The target is a MULE transposase domain-containing protein from Triticeae, possibly a single domain of it: RQRELAYGQAGSMLKYFQDKIAENPSYQYALQLDCEENISNIFWADAKMVIDYAHFGDVVTFDTAFGTNKEYRPFGVFVGLNQFRETVIFGAALMFDETFASFQWLFKAFLAAHNGKQPRAIFTDQDTAMGNAVGETFS

The starting design is a 64-residue minibinder: MKKAAEERAKRLYEEAIILYNIIVEATGNPDIKKIKEEFGKSLKKNIEELLDKLDKKLKEAYSR

Modelled complex:
Amino acid sequence: RQRELAYGQAGSMLKYFQDKIAENPSYQYALQLDCEENISNIFWADAKMVIDYAHFGDVVTFDTAFGTNKEYRPFGVFVGLNQFRETVIFGAALMFDETFASFQWLFKAFLAAHNGKQPRAIFTDQDTAMGNAVGETFS
Amino acid sequence: MKKAAEERAKRLYEEAIILYNIIVEATGNPDIKKIKEEFGKSLKKNIEELLDKLDKKLKEAYSR
């Protein structure tokens, strides 16, 4: 099939992630492609993040940077606190945009990377699309 | 130690910039070098600020 050949983005991204998994099999990622197989949303969690979520994932907060700047992709991070009240990271994302669909995909990817383990509480910013996606994903 | 938090922010920055560069290199945009440089400088500062903001939100949530 003529569409089997990657146009660089998806192939290079998959190689990066497969190299990370070869370095540590606990590394987690999720990749969303659009209908032309260009990269839309990305989620990742390194081995430390996976371990920390298993220990400290009862309370999670999530927020993004660059949300209003259309020149950059929004960057998001999931965090919690360890037993010493130090910030630990559970995952990170480069998003296509800050729409309901992108947040919904991202939160599902987050749960899948952590073996479906639900947090007891998740706190997000006042963003309406983000809040709606939280309600759909964690309810 | 604060050093551990700085190391986490640095690792986040390093992975994010690699992944972002993979995304933008395939676009063929003539301004790609400028976009990568501007994103990289802005990303480091924004990650540090974002982590600080989230740390404060978490500590407030645990206080109540």
């Amino acid at each position: 099939r003529q569409r089997e050949l990657a146009y660089g983005q998806a192939g290079s991204m998959l190689k990066y992630f497969q190299d990370k998994i070869a370095e540590n099999p606990s590394y987690q990622y999720a990749l969303q492609l659009d209908c032309e197989e260009n990269i839309s949303n990305i989620f990742w969690a390194d081995a430390k993040m996976v371990i920390d979520y298993a220990h400290f994932g009862d309370v999670v907060t999530f927020d993004t940077a660059f949300g209003t700047n259309k020149e950059y992709r929004p960057f998001g991070v999931f965090v919690g606190l360890n037993q010493f009240r130090e910030t630990v990271i559970f995952g990170a994302a480069l998003m296509f945009d800050e729409t309901f669909a992108s947040f919904q995909w991202l939160f599902k990817a987050f749960l899948a990377a952590h073996n479906g383990k639900q947090p007891r509480a998740i706190f997000t910013d006042q963003d309406t699309a983000m809040g709606n996606a939280v309600g759909e994903t964690f309810s | 130690m604060k050093k551990a938090a700085e190391e986490r922010a640095k690792r986040l920055y390093e992975e994010a910039i690699i992944l972002y560069n993979i995304i933008v290199e395939a676009t063929g945009n003539p301004d790609i070098k400028k976009i990568k440089e501007e994103f990289g400088k802005s990303l480091k500062k924004n990650i540090e600020e974002l982590l600080d903001k989230l740390d404060k939100k978490l500590k407030e949530a645990y206080s109540r």

Two binder helices cover the site. The first lies against target Met13, Tyr16, Phe17 and Trp44, while the second runs from target Phe66 across strands bearing Thr61, Asp63, Phe75 and Val79. Every effect on binding described here, like every structure, comes from computation rather than experiment. Each variant carries mutations in the binder and is compared with the template, the best design so far.

The predicted affinity of p.Asn21Lys + p.Ile47Val + p.Leu54Gln is essentially unaltered, and the template stays. In the second helix, Gln54 remains against target Asp63 and Val79 and hydrogen-bonds to Thr61 and the Val77 backbone, which may offset the cost of burying an amide. Val47 keeps the contact with target Phe75, and binder position 21 has no steady partner before or after.

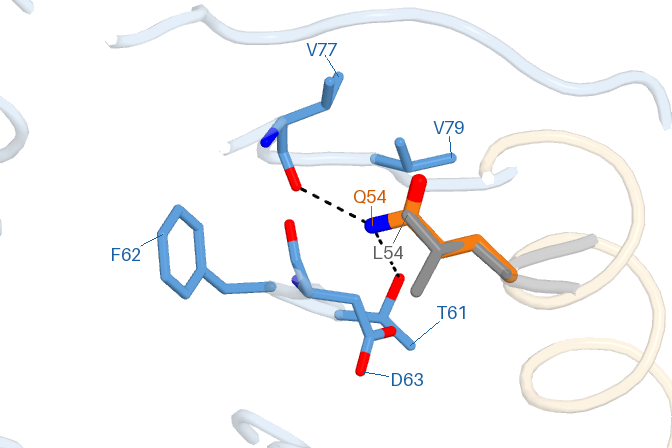
The p.Leu54Gln site, with the old side chain in gray, the new in orange and target residues, including Thr61, Asp63 and Val77, in blue. In every panel, a dashed line is a polar contact in that particular model; the text follows the consensus of the predictions, so the two can differ.

With p.Arg8Tyr + p.Ser42Val + p.Leu54Phe in place, the binder is predicted to underperform the template. Tyr8 settles against target Lys48, Val88 and Ile89, and Val42 adds target Tyr72. Phe54 finds no partners beyond those of leucine, and its bulk may disturb its neighbors: binder Asp55 loses its hydrogen bond to target Thr87, and binder Lys57 its salt bridge to target Asp63.

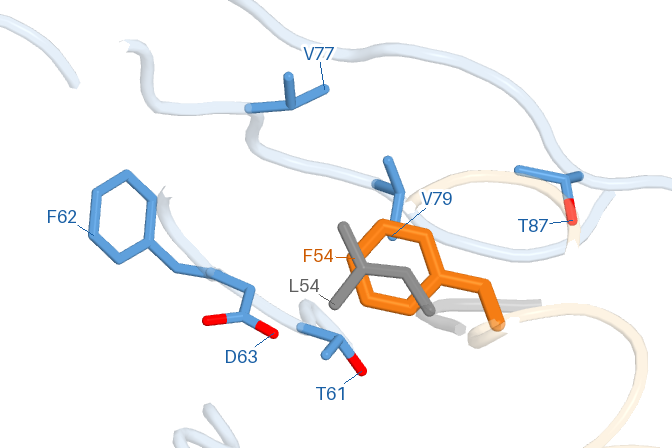
The p.Leu54Phe site with target Thr61, Asp63, Val79 and Thr87.

When the binder is modified through p.Glu14Lys + p.Leu19Ile + p.Lys57Arg, its predicted affinity rises, and this variant becomes the template. In the first helix, Ile19 retains target Met13, Tyr16, Phe17 and Trp44 and also reaches Ile42 and Leu94. Arg57 gives up target Asp125 but still pairs with Asp63, and adds hydrogen bonds to Thr61 and the Phe62 backbone, as suits a guanidinium group. Either change could account for the gain; binder position 14 stays clear of the target.

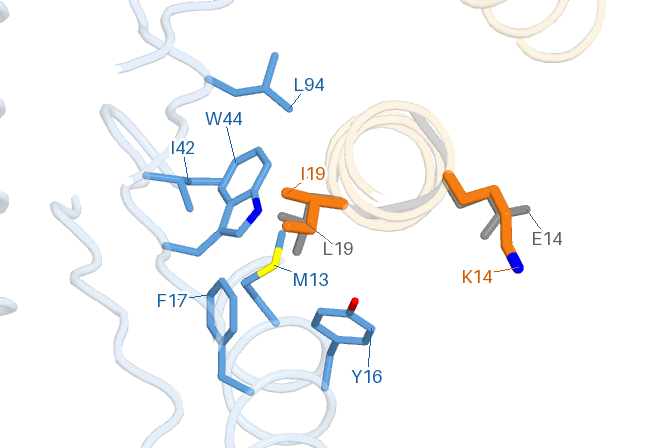
The p.Leu19Ile + p.Glu14Lys sites with target Met13, Ile42, Trp44 and Leu94.

The p.Phe39Val + p.Leu43Trp + p.Lys53Asp variant is modelled to engage the target far less strongly than the template does. Along the second helix, the smaller Val39 loses target Tyr72, and Trp43 exchanges target Phe75 for Leu94. Asp53 replaces salt bridges to target Asp63 and Asp125 with a probably repulsive negative charge near Asp63, and binder Arg57 loses its hydrogen bonds.

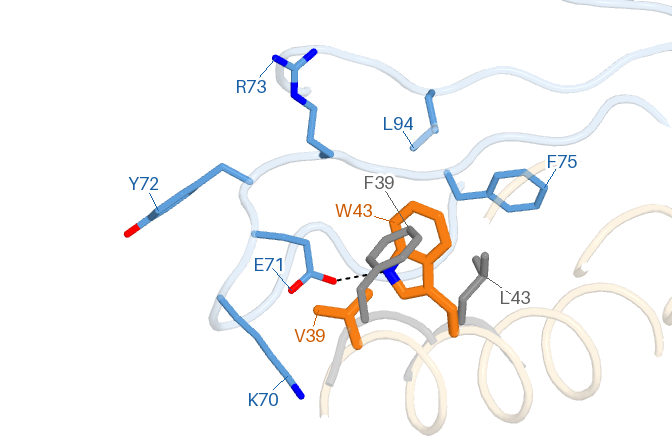
The p.Leu43Trp + p.Phe39Val sites with target Tyr72, Phe75 and Leu94.

For p.Ile18Glu + p.Ile19Thr + p.Ile23Leu, computed affinity is about unchanged, so the template stands. Thr19 lets go of target Tyr16 and Phe17, and Leu23 of target Gln9 and Met13. Glu18, however, adds a hydrogen bond to target Tyr16 and a salt bridge to Lys20, so polar gains may balance the lost packing.

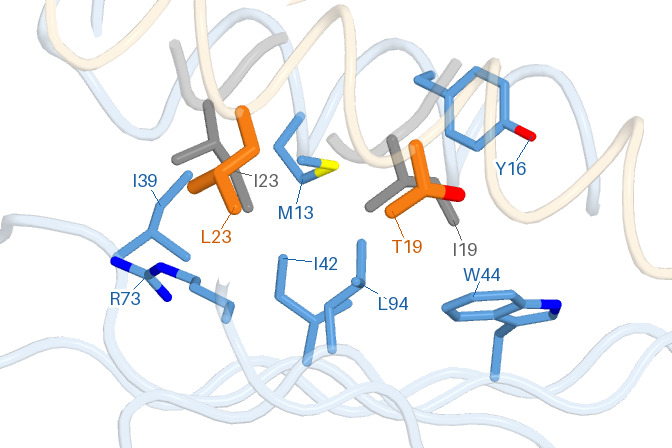
The p.Ile19Thr + p.Ile23Leu sites with target Met13, Ile39, Ile42 and Trp44.

Carrying p.Ile19Leu + p.Leu58His + p.Ser63Pro, the binder is expected to fall short of the template. Returning to Leu19 forfeits target Ile42 and Leu94. His58 hydrogen-bonds to target Thr61 but leaves Val79, placing a polar ring on a largely nonpolar surface, while binder Arg57 loses its own hydrogen bonds. Pro63 only grazes target Arg85.

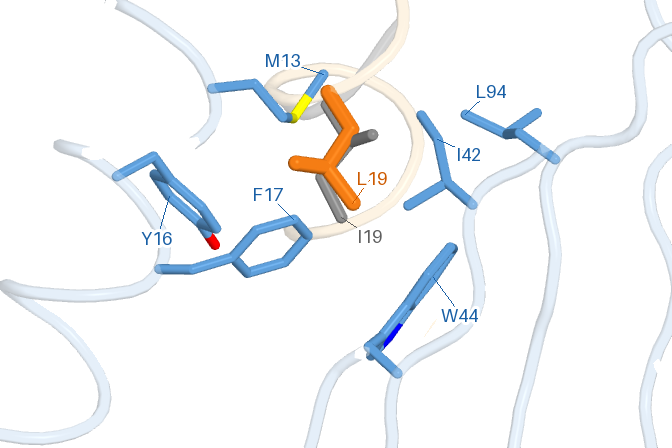
The p.Ile19Leu site with target Phe17, Ile42, Trp44 and Leu94.

Through p.Arg8Val + p.Glu15Gln + p.Asn29Val, the binder's modelled affinity rises, and these mutations pass into the template. Binder Glu15 sits near the like charge of target Asp46; neutral Gln15 hydrogen-bonds to that aspartate and to Trp44, in place of target Tyr16 and Tyr27. Binder Arg11 now also pairs with target Asp46. Relief of repulsion is a plausible cause, although Val8 rests more fully on target Ile89 than arginine does and may contribute. Val29, in the binder's loop, makes no lasting contact.

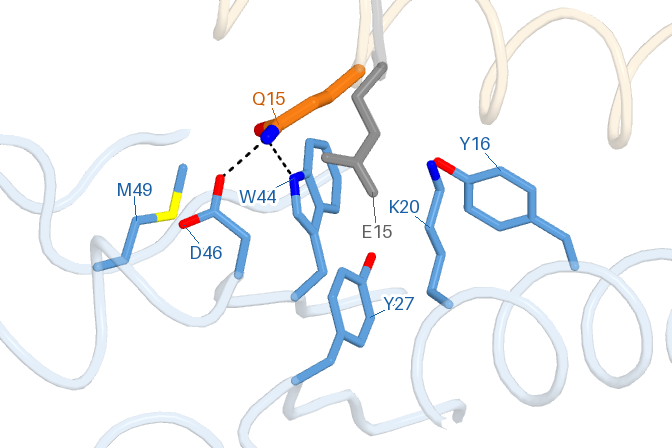
The p.Glu15Gln site with target Tyr16, Tyr27, Trp44 and Asp46.

The p.Val8Trp + p.Gln15Tyr + p.Ile19Val variant is predicted to bind less strongly than the template. Trp8 spreads from target Ile89 onto Lys48, Met49, Thr87 and Val88. Tyr15 keeps the hydrogen bond to target Asp46 but not that to Trp44, and the shorter Val19 misses target Tyr16 and Phe17. The added aromatic surface apparently fails to repay these losses.

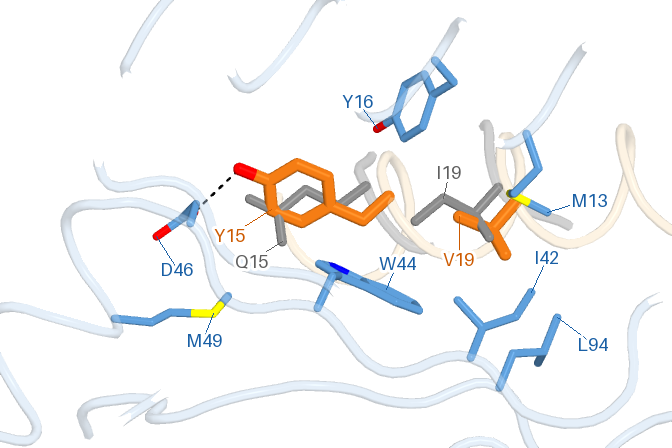
The p.Ile19Val + p.Gln15Tyr sites with target Tyr16, Trp44, Asp46 and Met49.

Predicted affinity for p.Ala4Asn + p.Ile18Glu + p.Ile23Leu is effectively unaltered, and the mutations are not kept. Glu18 again bonds to target Tyr16 and Lys20, while Leu23 trades target Met13 and Ile42 for Gln9 and Ile39. Asn4 merely brushes target Glu86 and Thr87. Binder positions 18 and 23 seem tolerant of these changes, unless their effects cancel.

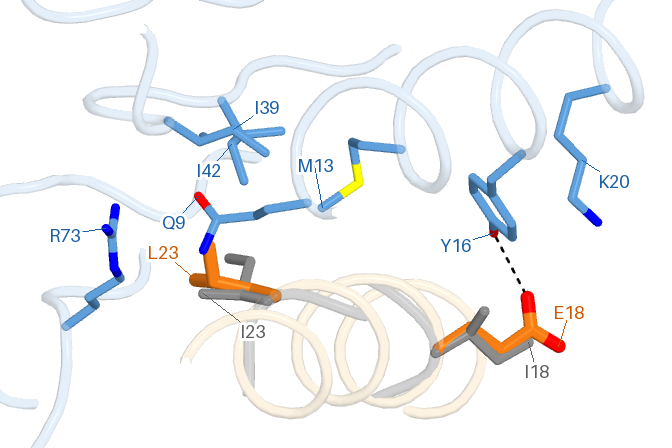
The p.Ile23Leu + p.Ile18Glu sites with target Gln9, Tyr16, Lys20 and Ile39.

With p.Arg11Ser + p.Gln15Lys + p.Leu58Arg in place, the binder is computed to trail the template by a wide margin. Ser11 loses target Asp46 and Lys48; Lys15 takes over the salt bridge but abandons target Trp44. Where Leu58 covers target Thr61, Val79, Gly80 and Leu81, Arg58 retains only the last, suggesting that this patch accommodates charge poorly.

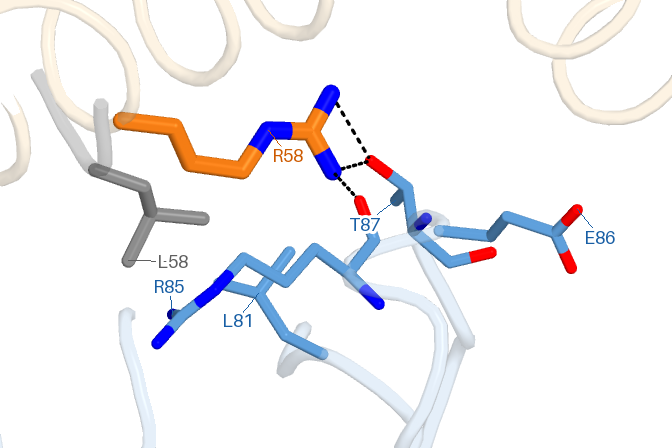
The p.Leu58Arg site with target Leu81, Arg85, Glu86 and Thr87, the old binder superimposed on the new pose.

When the binder is modified through p.Leu12Met + p.Ala61Glu + p.Tyr62Asp, its expected affinity falls. Met12 keeps target Phe75 and swaps Val77 for Met49, Ile89 and Ala92, and Glu61 stays on target Phe123. Near the binder's C-terminus, Asp62 gains a salt bridge to target Arg85, perhaps a poor substitute for a tyrosine ring covering target Val59 and Leu81.

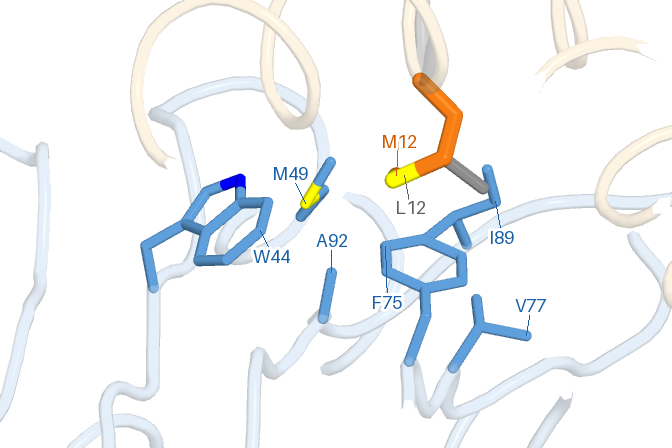
The p.Leu12Met site with target Met49, Phe75, Val77 and Ile89.

The p.Gln15Met + p.Ala16Gln + p.Leu54Phe variant is predicted to engage the target far more weakly than the template does. The binder cannot be placed reliably, so no new contacts explain the result. Methionine cannot reproduce the hydrogen bonds of binder Gln15, and glutamine may be too large where binder Ala16 meets target Trp44 and Phe75.

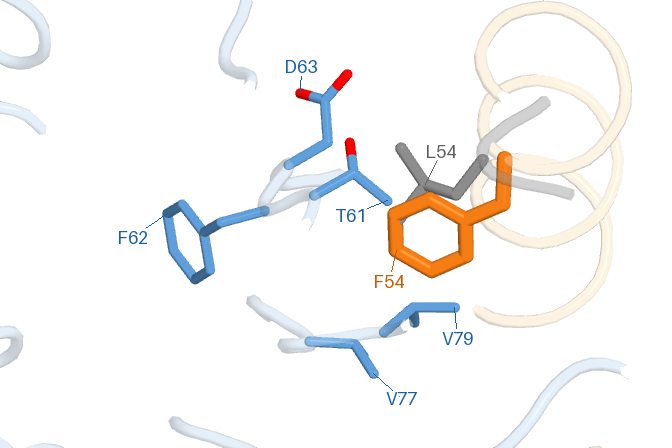
The p.Leu54Phe site with target Thr61, Asp63 and Val79.

For p.Arg11Lys + p.Ala16Leu + p.Leu50Tyr, modelled affinity is severely compromised. Lys11 keeps target Asp46 but not Lys48, and Tyr50 adds hydrogen bonds to the target backbone at Asp63 and Val77. Leu16 shifts from target Trp44 to Leu94, while binder Ile19 loses target Ile42 and Leu94, hinting that the larger residues crowd the interface.

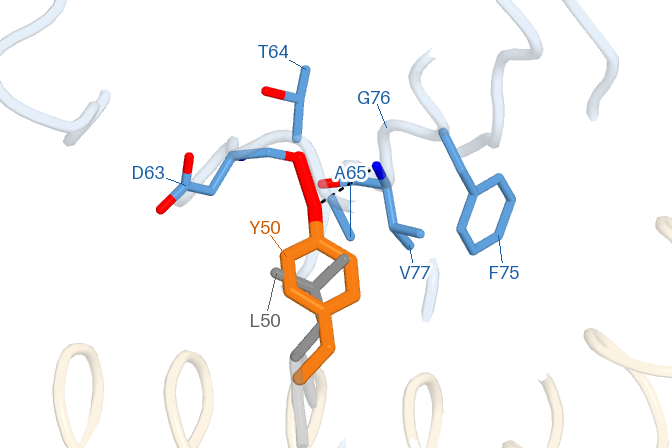
The p.Leu50Tyr site with target Asp63, Thr64, Ala65 and Val77.

Bearing p.Gln15Ser + p.Ile23Leu + p.Ser42Pro, the binder is predicted to underperform the template greatly. Ser15 still hydrogen-bonds to target Trp44 but no longer lies against it or reaches Asp46. Leu23, tolerated in earlier combinations, exchanges target Met13 for Ile39. Pro42 stays on target Phe66, yet proline lacks a backbone amide hydrogen and may strain the second helix.

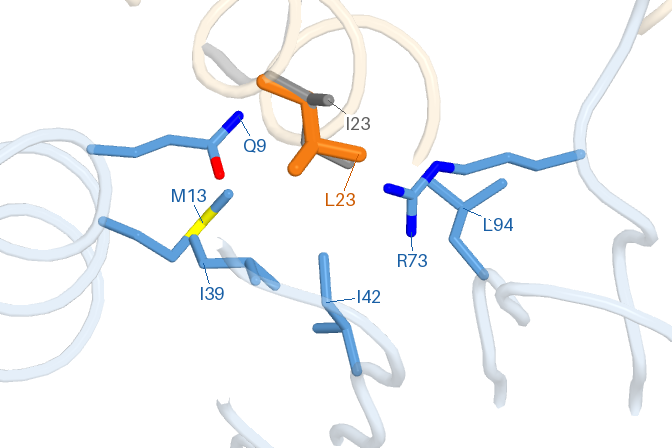
The p.Ile23Leu site with target Gln9, Ile39, Ile42 and Arg73.

Through p.Arg11Glu + p.Ile19Met + p.Leu50Arg, the binder's computed affinity falls sharply. Glu11 turns the salt bridge with target Asp46 into a meeting of like charges, and unbranched Met19 misses target Ile42 and Leu94. Arg50 leaves target Thr64 and Val77 and pairs with Asp63, possibly displacing binder Arg57, which loses that salt bridge.

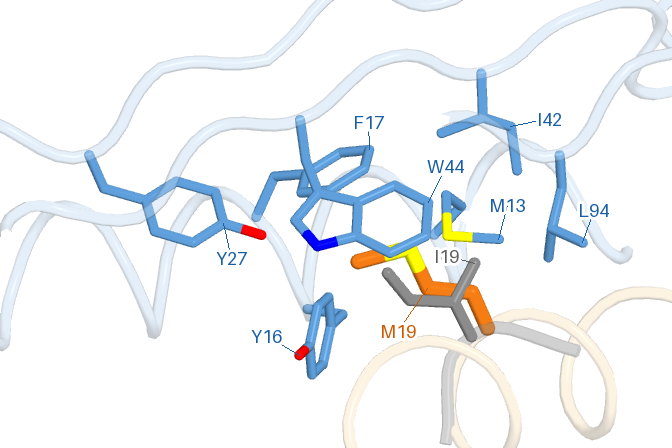
The p.Ile19Met site with target Met13, Ile42, Trp44 and Leu94.

The p.Leu12Val + p.Ala16Thr + p.Leu54Ile variant is expected to hold the target less strongly than the template does. The shorter Val12 loses target Val77, Thr16 adds target Leu94, and Ile54 keeps the partners of leucine. Binder Arg57 nevertheless loses its hydrogen bonds and binder Leu58 slips off target Thr61, so β-branching at these positions may alter how the helices sit.

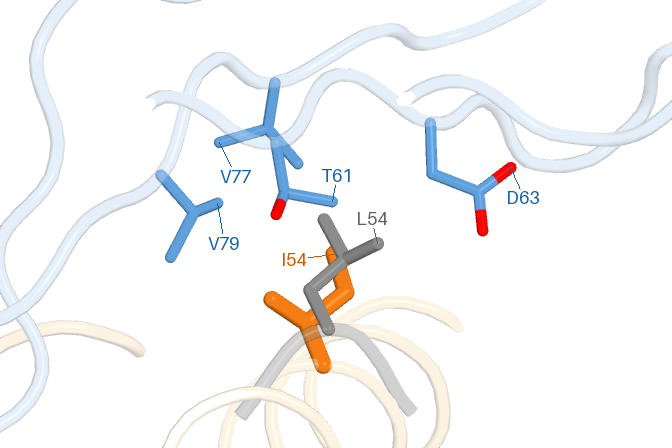
The p.Leu54Ile site with target Thr61, Asp63, Val77 and Val79.

The best design overall combines p.Glu14Lys + p.Leu19Ile + p.Lys57Arg with p.Arg8Val + p.Glu15Gln + p.Asn29Val. Its interface is modelled with confidence, and it is predicted to bind far better than the starting design. Its sequence is: MKKAAEEVAKRLYKQAIIIYNIIVEATGVPDIKKIKEEFGKSLKKNIEELLDKLDKRLKEAYSR

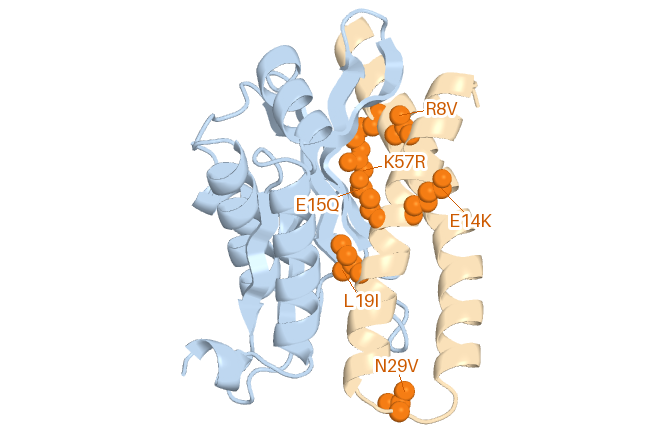
The final complex, with the target in pale blue, the binder in pale orange and side chains that differ from the start as orange spheres.

The predictions favor a close-fitting nonpolar face with polar groups matched to the target's aspartates, although each positional preference is inferred from mutations made in groups. On the binder's first helix, this means Val8 on target Ile89, Leu12 on target Phe75 and Val77, a small Ala16 against target Trp44, and Ile19, the only residue tried there that spans target Tyr16, Phe17, Ile42 and Leu94. Target Asp46 is best met by a positive Arg11 and a neutral, hydrogen-bonding Gln15.

On the second helix, the predictions favor hydrophobic Phe39 and Leu43 over target Phe66, Tyr72 and Phe75, leucines at 50, 54 and 58 along the strands, and an aromatic Tyr62; glutamine also appears tolerated at 54. Binder Lys53 and Arg57 supply positive charge to the acidic patch around target Asp63. The predictions disfavor acidic residues facing target Asp46 or Asp63, enlargement of binder position 16, phenylalanine at 54, arginine at 50 or 58, and proline within the second helix.